Side-chain preferences of a minibinder directed at a DUF1636 protein

A lone tryptophan marks the binding site on this DUF1636 domain-containing protein from Rhodobacterales. It lies beside a target strand of lysine, glycine, arginine and isoleucine, against which an 88-residue minibinder sets its own first strand, while the binder's second helix and the following loop cover the adjoining sheet. All structures and effects described here are computed, and none rests on a binding measurement.

Target sequence: MSPAVVLHLCSTCDPSGFSGARDGLQAALSSAGIDAAVVAQPCMNACAAPVSLALQGAGRATYFFGGIDPEADLADIVATVKCYLASPEGWIEDATACGRLRHCLKGRIPALPRG

Starting binder: GKSSIIITLRPKSDKPVSYKKVYKAIKKKFKEKGLDDDELEDVIQFLQFLAAAGFLPLNQTDDTTVDEDLDDLDFEVDVDIEEEIDED

Each step makes several replacements in the parent, the best design up to that point, and is judged against it. Replaced residues always belong to the binder.

(1) The first step puts alanine in place of Ser13, tryptophan in place of Asp14 and isoleucine in place of Gln45. Loop residue Ser13 grazes the target's Leu112 and Pro113, Asp14 rests on Leu112, and helical Gln45 meets the target's Asn45. Predicted binding is greatly reduced, and the parent stays. No reliable complex emerges, so contacts cannot explain the loss, although exchanging polar groups for hydrophobic ones may be costly here.

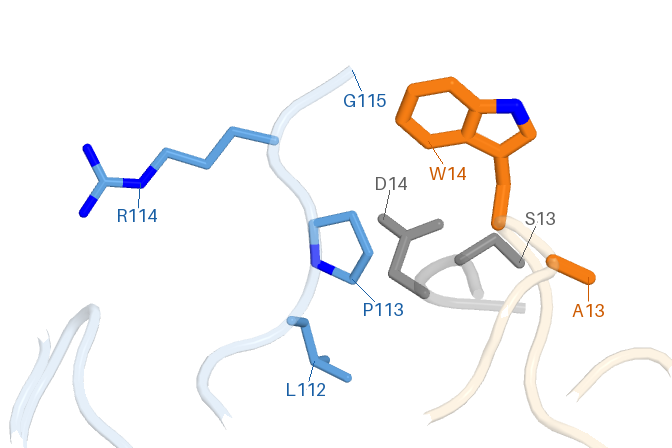
Trp14 and Ala13, laid onto the parent's pose near the target's Leu112 and Pro113, with old side chains gray, new ones orange and target residues blue. Throughout, dashed lines are the polar contacts of just the one model drawn; the text goes by what most predictions agree on, which may be fewer bonds.

(2) Asparagine is tried in place of Pro11, which ends the first strand against the target's Ile109 and Leu112, and tyrosine in place of Phe55, a loop residue lying on the target's His8, Gln56 and Thr62. The predicted effect is strongly negative, with no dependable pose. Losing proline's rigid, nonpolar ring could be responsible, as could lengthening the aromatic side chain.

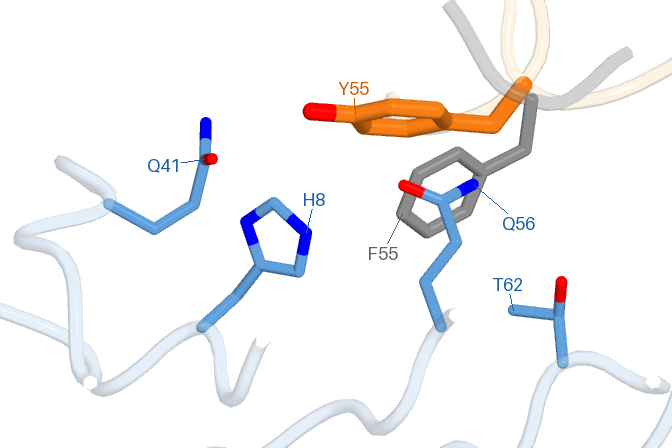
Tyrosine in place of Phe55, with the target's His8, Gln41, Gln56 and Thr62.

(3) Methionine goes in place of Glu41, a helix residue without a lasting target contact, and alanine in place of Phe55, which covers the target's His8, Gln56 and Thr62. The pair is predicted to be beneficial and forms the new parent. Met41 only brushes the target's Asn45, and Ala55 keeps Thr62. The binder's Phe49 now reaches the target's His8 and Thr62, while the backbone of binder Ala53 hydrogen-bonds to the target's Gln56. Removing the ring plausibly lets the helix settle closer, though methionine may also contribute.

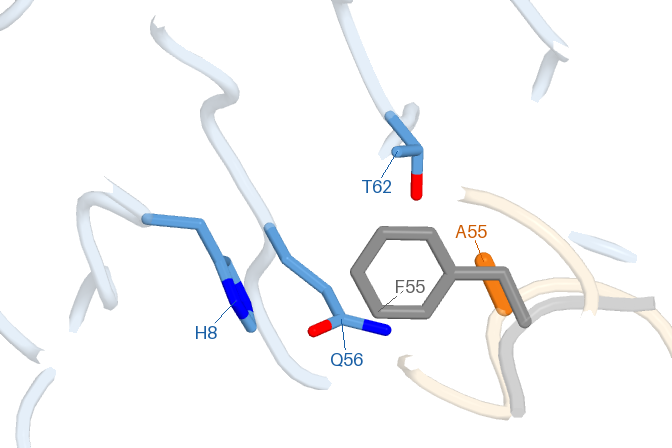
Alanine in place of Phe55, with the target's His8, Gln56 and Thr62.

(4) This step introduces threonine in place of Leu9, glutamine in place of Arg10 and phenylalanine in place of Leu56. Leu9 pairs through its backbone with the target's Arg108, Arg10 lies on Pro110, and loop residue Leu56 touches Ile109. The combination is predicted to be highly deleterious, and the binder's placement becomes uncertain. A polar threonine and a larger ring may together disturb the nonpolar packing around the target's Ile109.

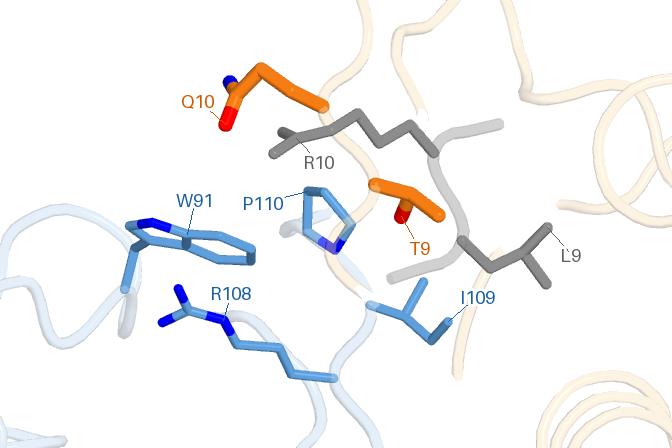
Thr9 and Gln10 in place of leucine and arginine, with the target's Trp91, Arg108, Ile109 and Pro110.

(5) Proline is placed at the start of the first strand, in place of Lys2, and arginine in the first helix, in place of Lys28. Neither lysine has a persistent target partner. Predicted binding is improved, and both replacements are carried forward. The new residues also stay clear of the target, but the binder's Thr8 regains a hydrogen bond to the target's Arg108, and binder Glu84 packs and hydrogen-bonds against His103. The benefit is presumably indirect, and the contacts do not reveal its origin.

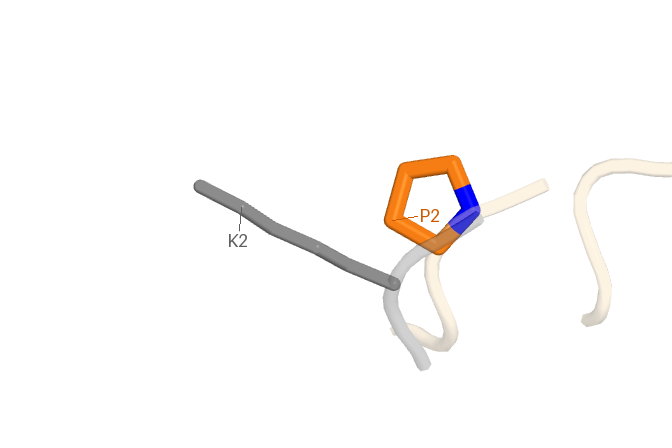
Proline in place of Lys2, with no target residue near enough to be drawn.

(6) Isoleucine in place of Leu50 accompanies tyrosine in place of Ala55. Helical Leu50 lightly touches the target's Thr62 and Ile109, and Ala55 sits on Thr62. The predicted effect is negative, so the parent is retained. Ile50 packs against the target's Ile109 and Tyr55 against its Gln56, but hydrogen bonds from binder Ala53 to Gln56 and from binder Ser4 to the His103 backbone disappear. Restored bulk at position 55 may undo the close fit of step 3.

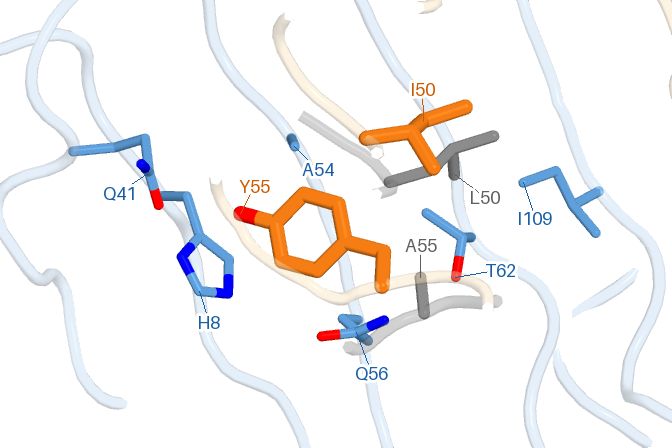
Tyr55 and Ile50 in place of alanine and leucine, with the target's His8, Gln56, Thr62 and Ile109.

(7) The next step sets valine in place of Ile7, isoleucine in place of Leu9 and leucine in place of Lys29. Ile7 forms backbone hydrogen bonds with the target's Lys106 and Arg108, Leu9 does so with Arg108, and Lys29 lies away from the interface. The set is predicted to be beneficial and becomes the parent. Strand pairing persists, Ile9 adds packing on the target's Ile109, and binder Pro57 reaches Leu112, although binder Thr8 releases Arg108 and Asp14 releases Leu112. Leu29 makes no steady contact. Isoleucine's β-branched shape suits a strand and may help, but its share is not isolated.

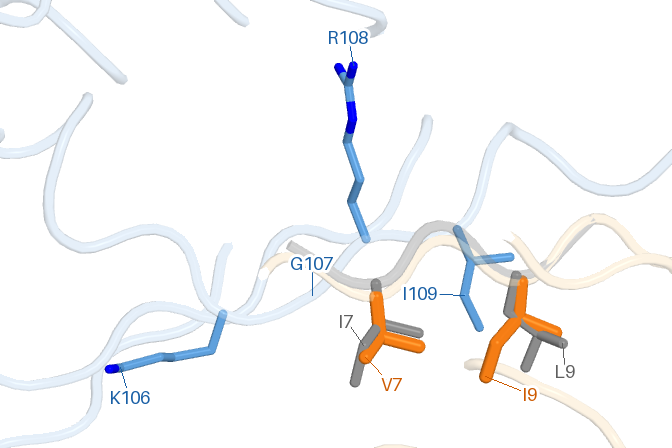
Val7 and Ile9 in place of isoleucine and leucine, beside the target strand from Lys106 to Ile109.

(8) Aspartate is tested in place of Ile5, tyrosine in place of Gln45 and valine in place of Phe46. Ile5 skims the target's Leu105 and Lys106; Gln45 now hydrogen-bonds to the target's Ala48 backbone and touches Phe64; Phe46 spans Phe64, Gly107, Arg108 and Ile109. Predicted binding is sharply reduced. Asp5 remains peripheral, and Tyr45 spreads over the target's Cys43, Asn45, Ala46 and Phe64 without the hydrogen bond. Val46 reaches only Phe64 and Lys106, and is probably too small to cover the target strand.

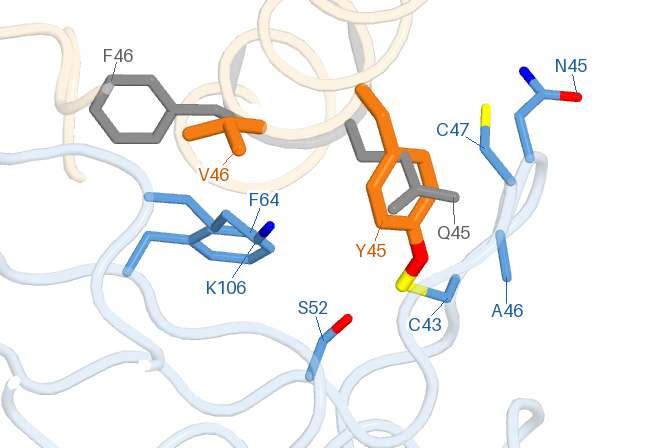
Tyr45 and Val46 in place of glutamine and phenylalanine, with the target's Cys43, Asn45, Phe64 and Lys106.

(9) Asparagine stands in place of Gln45, which contacts the target's Ala48 backbone and Phe64, and histidine in place of Ala53, whose backbone bonds to the target's Gln56. The pair is predicted to be neutral and is not adopted. The shorter amide keeps Phe64 and hydrogen-bonds to the target's Asn45 instead. His53 preserves the backbone bond, packs on the target's His8 and Gln41, and hydrogen-bonds to the latter. These added contacts may merely offset the cost of burying polar groups.

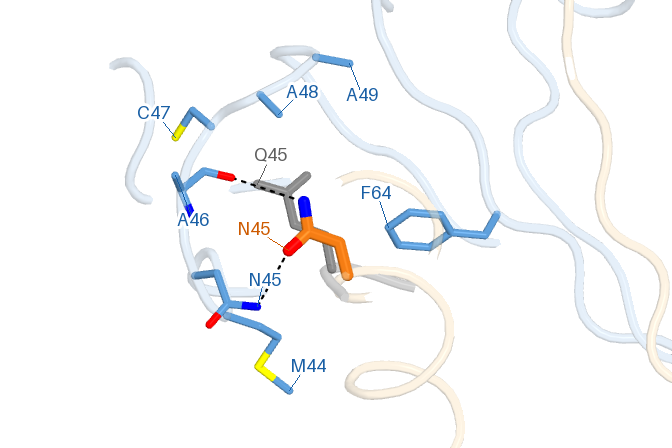
Asparagine in place of Gln45, with the target's Phe64 and its loop from Met44 to Ala49.

(10) Leucine returns in place of Ile9, which pairs with the target's Arg108 and packs on Ile109, and glycine enters in place of Asp42, the salt-bridge partner of the target's Lys106. The predicted effect is negative. Leu9 keeps the backbone pairing but loses Ile109, as does binder Leu50, and Gly42 has no steady partner. Looser packing, the missing charge and glycine's weak helix propensity are all plausible causes.

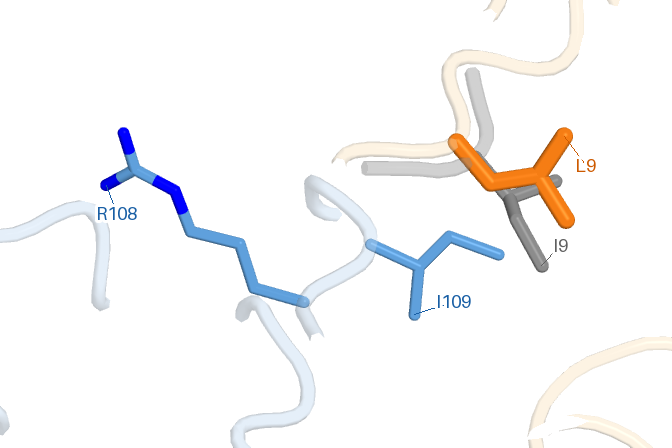
Leucine in place of Ile9, with the target's Arg108 and Ile109.

(11) Asparagine in place of Gln45 and histidine in place of Ala53 recur, now with proline in place of Ile85. The first two positions contact the target's Ala48, Phe64 and Gln56 as before, while Ile85, in the tail, has no lasting partner in this parent. Predicted binding is essentially unchanged, and the parent stays. The contacts of step 9 reappear, and Pro85 just grazes the target's His103. Comparison with that step suggests that proline makes little difference here.

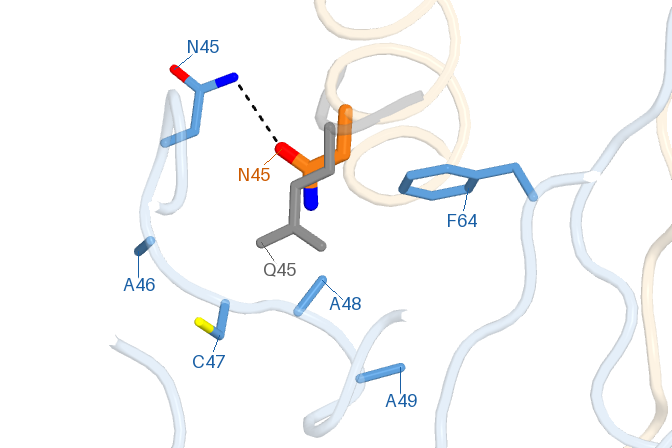
Asparagine in place of Gln45, with the target's Asn45, Ala48 and Phe64.

(12) The second helix receives threonine in place of Phe49 and leucine in place of Ala53. Phe49 lies across the target's His8, Gln41, Ala54, Thr62 and Phe64, and Ala53 bonds to Gln56. The replacements are predicted to be deleterious. Thr49 touches only the target's Met44 and Phe64, and the salt bridge from binder Asp42 to Lys106 is lost. Leu53 keeps its backbone bond and picks up His8 and Gln41, but apparently cannot substitute for the broad ring.

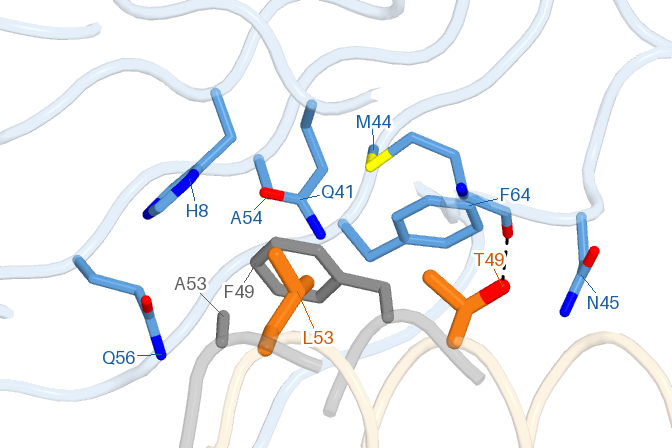
Thr49 and Leu53 in place of phenylalanine and alanine, with the target's His8, Gln41, Met44 and Phe64.

(13) In the first strand, lysine goes in place of Ser4, which hydrogen-bonds to the target's His103 backbone, and glycine in place of Val7, which pairs with Lys106 and Arg108. The predicted effect is severely negative, and no credible bound arrangement is found. Glycine can still form backbone bonds, but its flexibility may weaken the strand, while lysine brings positive charge toward an already basic target segment.

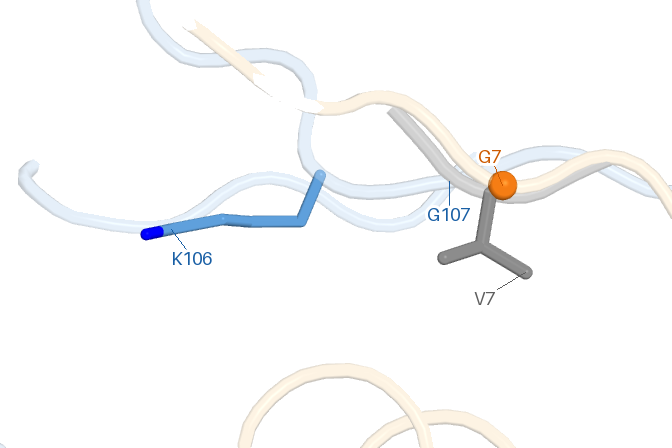
Glycine in place of Val7, with the target's Lys106 and Gly107.

(14) Tryptophan in place of Pro11 is combined with tyrosine in place of Leu56 and methionine in place of Pro57. Pro11 contacts the target's Ile109 and Leu112, Leu56 the former and Pro57 the latter. Predicted binding is much reduced, leaving no trustworthy pose to inspect. Each replacement adds bulk around the same patch and both prolines are removed, so crowding and lost rigidity are possible explanations.

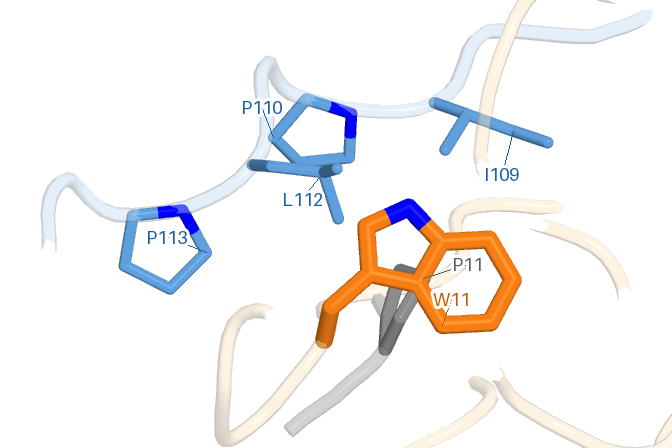
Tryptophan in place of Pro11, with the target's Ile109, Pro110, Leu112 and Pro113.

(15) Valine is used in place of Ile5, glycine in place of Ala55 and tyrosine in place of Leu56. Ile5 brushes the target's Leu105 and Lys106, Ala55 touches Thr62, and Leu56 touches Ile109. Together they are predicted to be deleterious. Val5 behaves like isoleucine, and Tyr56 reaches both Ile109 and Leu112. However, Gly55 and binder Phe49 lose the target's Thr62, and the bond from binder Ala53 to Gln56 breaks. The loop may need alanine's methyl group, or tyrosine may displace it.

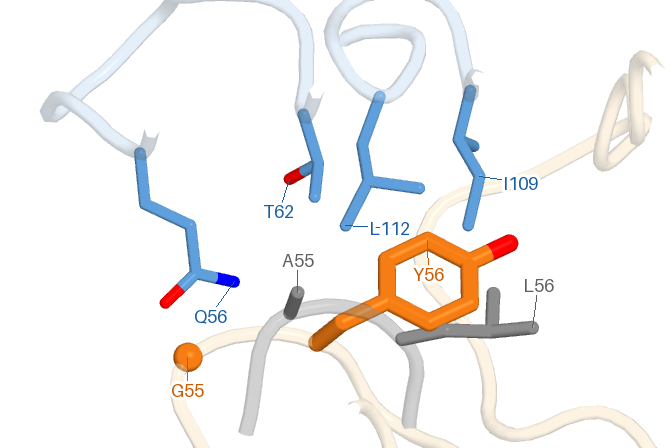
Tyr56 and Gly55 in place of leucine and alanine, with the target's Gln56, Thr62, Ile109 and Leu112.

(16) The first strand takes tyrosine in place of Ile5, which skims the target's Leu105 and Lys106, and leucine in place of Arg10, which rests on Pro110. Predicted binding is reduced. Both new residues keep these contacts. Binder Thr8 gains the target's Trp91 and Asp14 regains Leu112, while Asp42 loses its packing on Lys106. These small shifts offer no clear explanation.

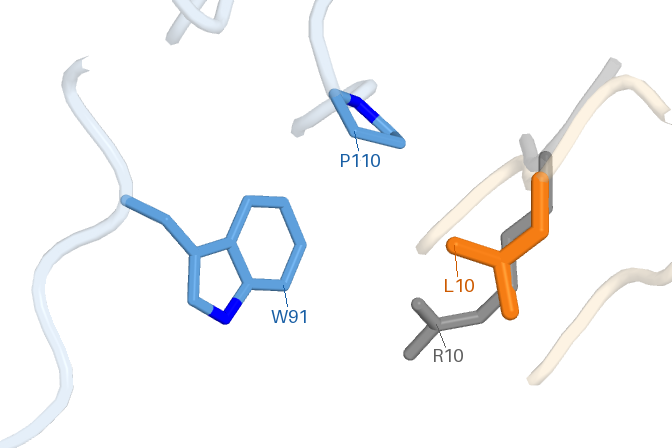
Leucine in place of Arg10, with the target's Trp91 and Pro110.

(17) Glutamine appears in place of Arg10, the neighbor of the target's Pro110, and tryptophan in place of Gln45, the partner of the target's Ala48 backbone and Phe64. The predicted effect is strongly negative. Gln10 still meets Pro110, whereas Trp45 lies along the target loop from Cys43 to Ala46, giving up both former contacts. Binder Gln48 also loses the target's Met44. As in step 8, a large ring seems a poor substitute for an amide, although losing arginine may matter too.

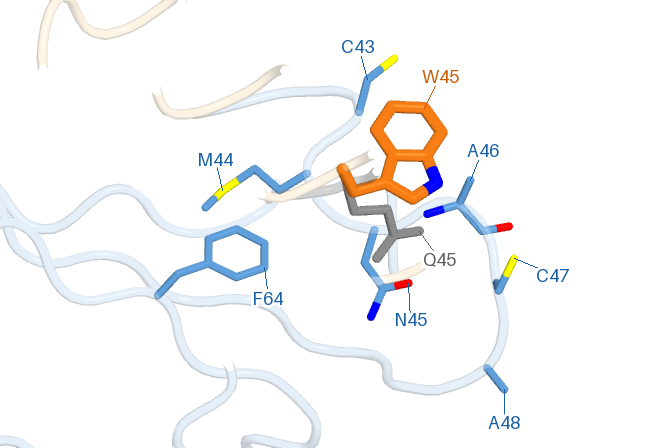
Tryptophan in place of Gln45, with the target's Cys43, Met44, Asn45, Ala46 and Phe64.

(18) Tryptophan is introduced in place of Ile9, glutamine in place of Ala52 and alanine in place of Leu56. Ile9 pairs with the target's Arg108 and, like Leu56, packs on Ile109; helical Ala52 barely reaches the target's Gln41. The set is predicted to be very deleterious, and the complex has no well-defined geometry. Greatly enlarging one partner of Ile109 while shrinking another probably spoils the fit.

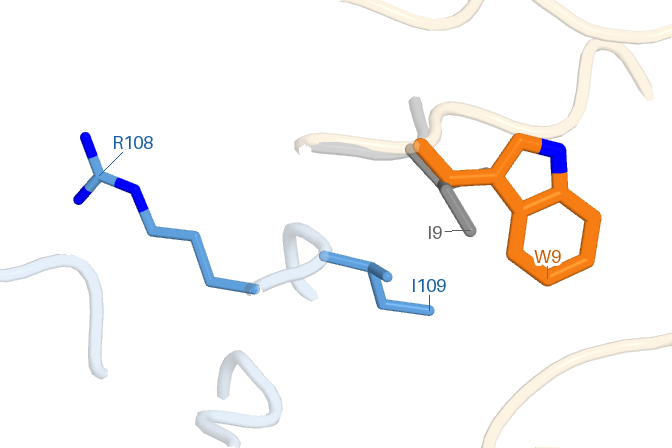
Tryptophan in place of Ile9, with the target's Arg108 and Ile109.

The best design is the parent established in step 7, carrying Pro2, Val7, Ile9, Arg28, Leu29, Met41 and Ala55. Its predicted binding is greatly improved over the start, and its interface is modelled with confidence.

Final binder: GPSSIIVTIRPKSDKPVSYKKVYKAIKRLFKEKGLDDDELMDVIQFLQFLAAAGALPLNQTDDTTVDEDLDDLDFEVDVDIEEEIDED

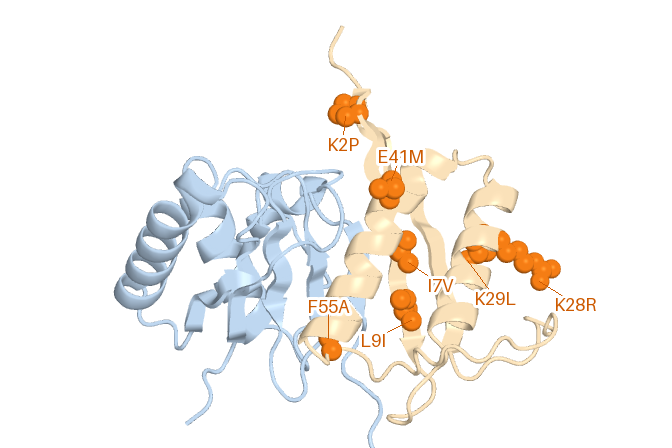
The final complex, with the target pale blue, the binder pale orange and side chains that differ from the start as orange spheres.

Because replacements came in groups, individual preferences remain inferences. The predictions favor a binder strand that pairs with the target's Lys106 and Arg108, with β-branched residues at binder positions 7 and 9. They favor moderately sized nonpolar side chains around the target's Ile109 and Leu112, supplied by Ile9, Pro11, Leu50, Leu56 and Pro57. On the binder helix, they favor phenylalanines at 46 and 49 over the target's Phe64 and surrounding sheet, aspartate at 42 opposite Lys106, and an amide at 45. Alanine suits binder position 55, while 53 tolerates histidine. Designs are predicted to fare worse when they include glycine at 7, 42 or 55, large rings at 9, 11, 45, 55 or 56, small residues at 46 or 49, or a replacement for Arg10.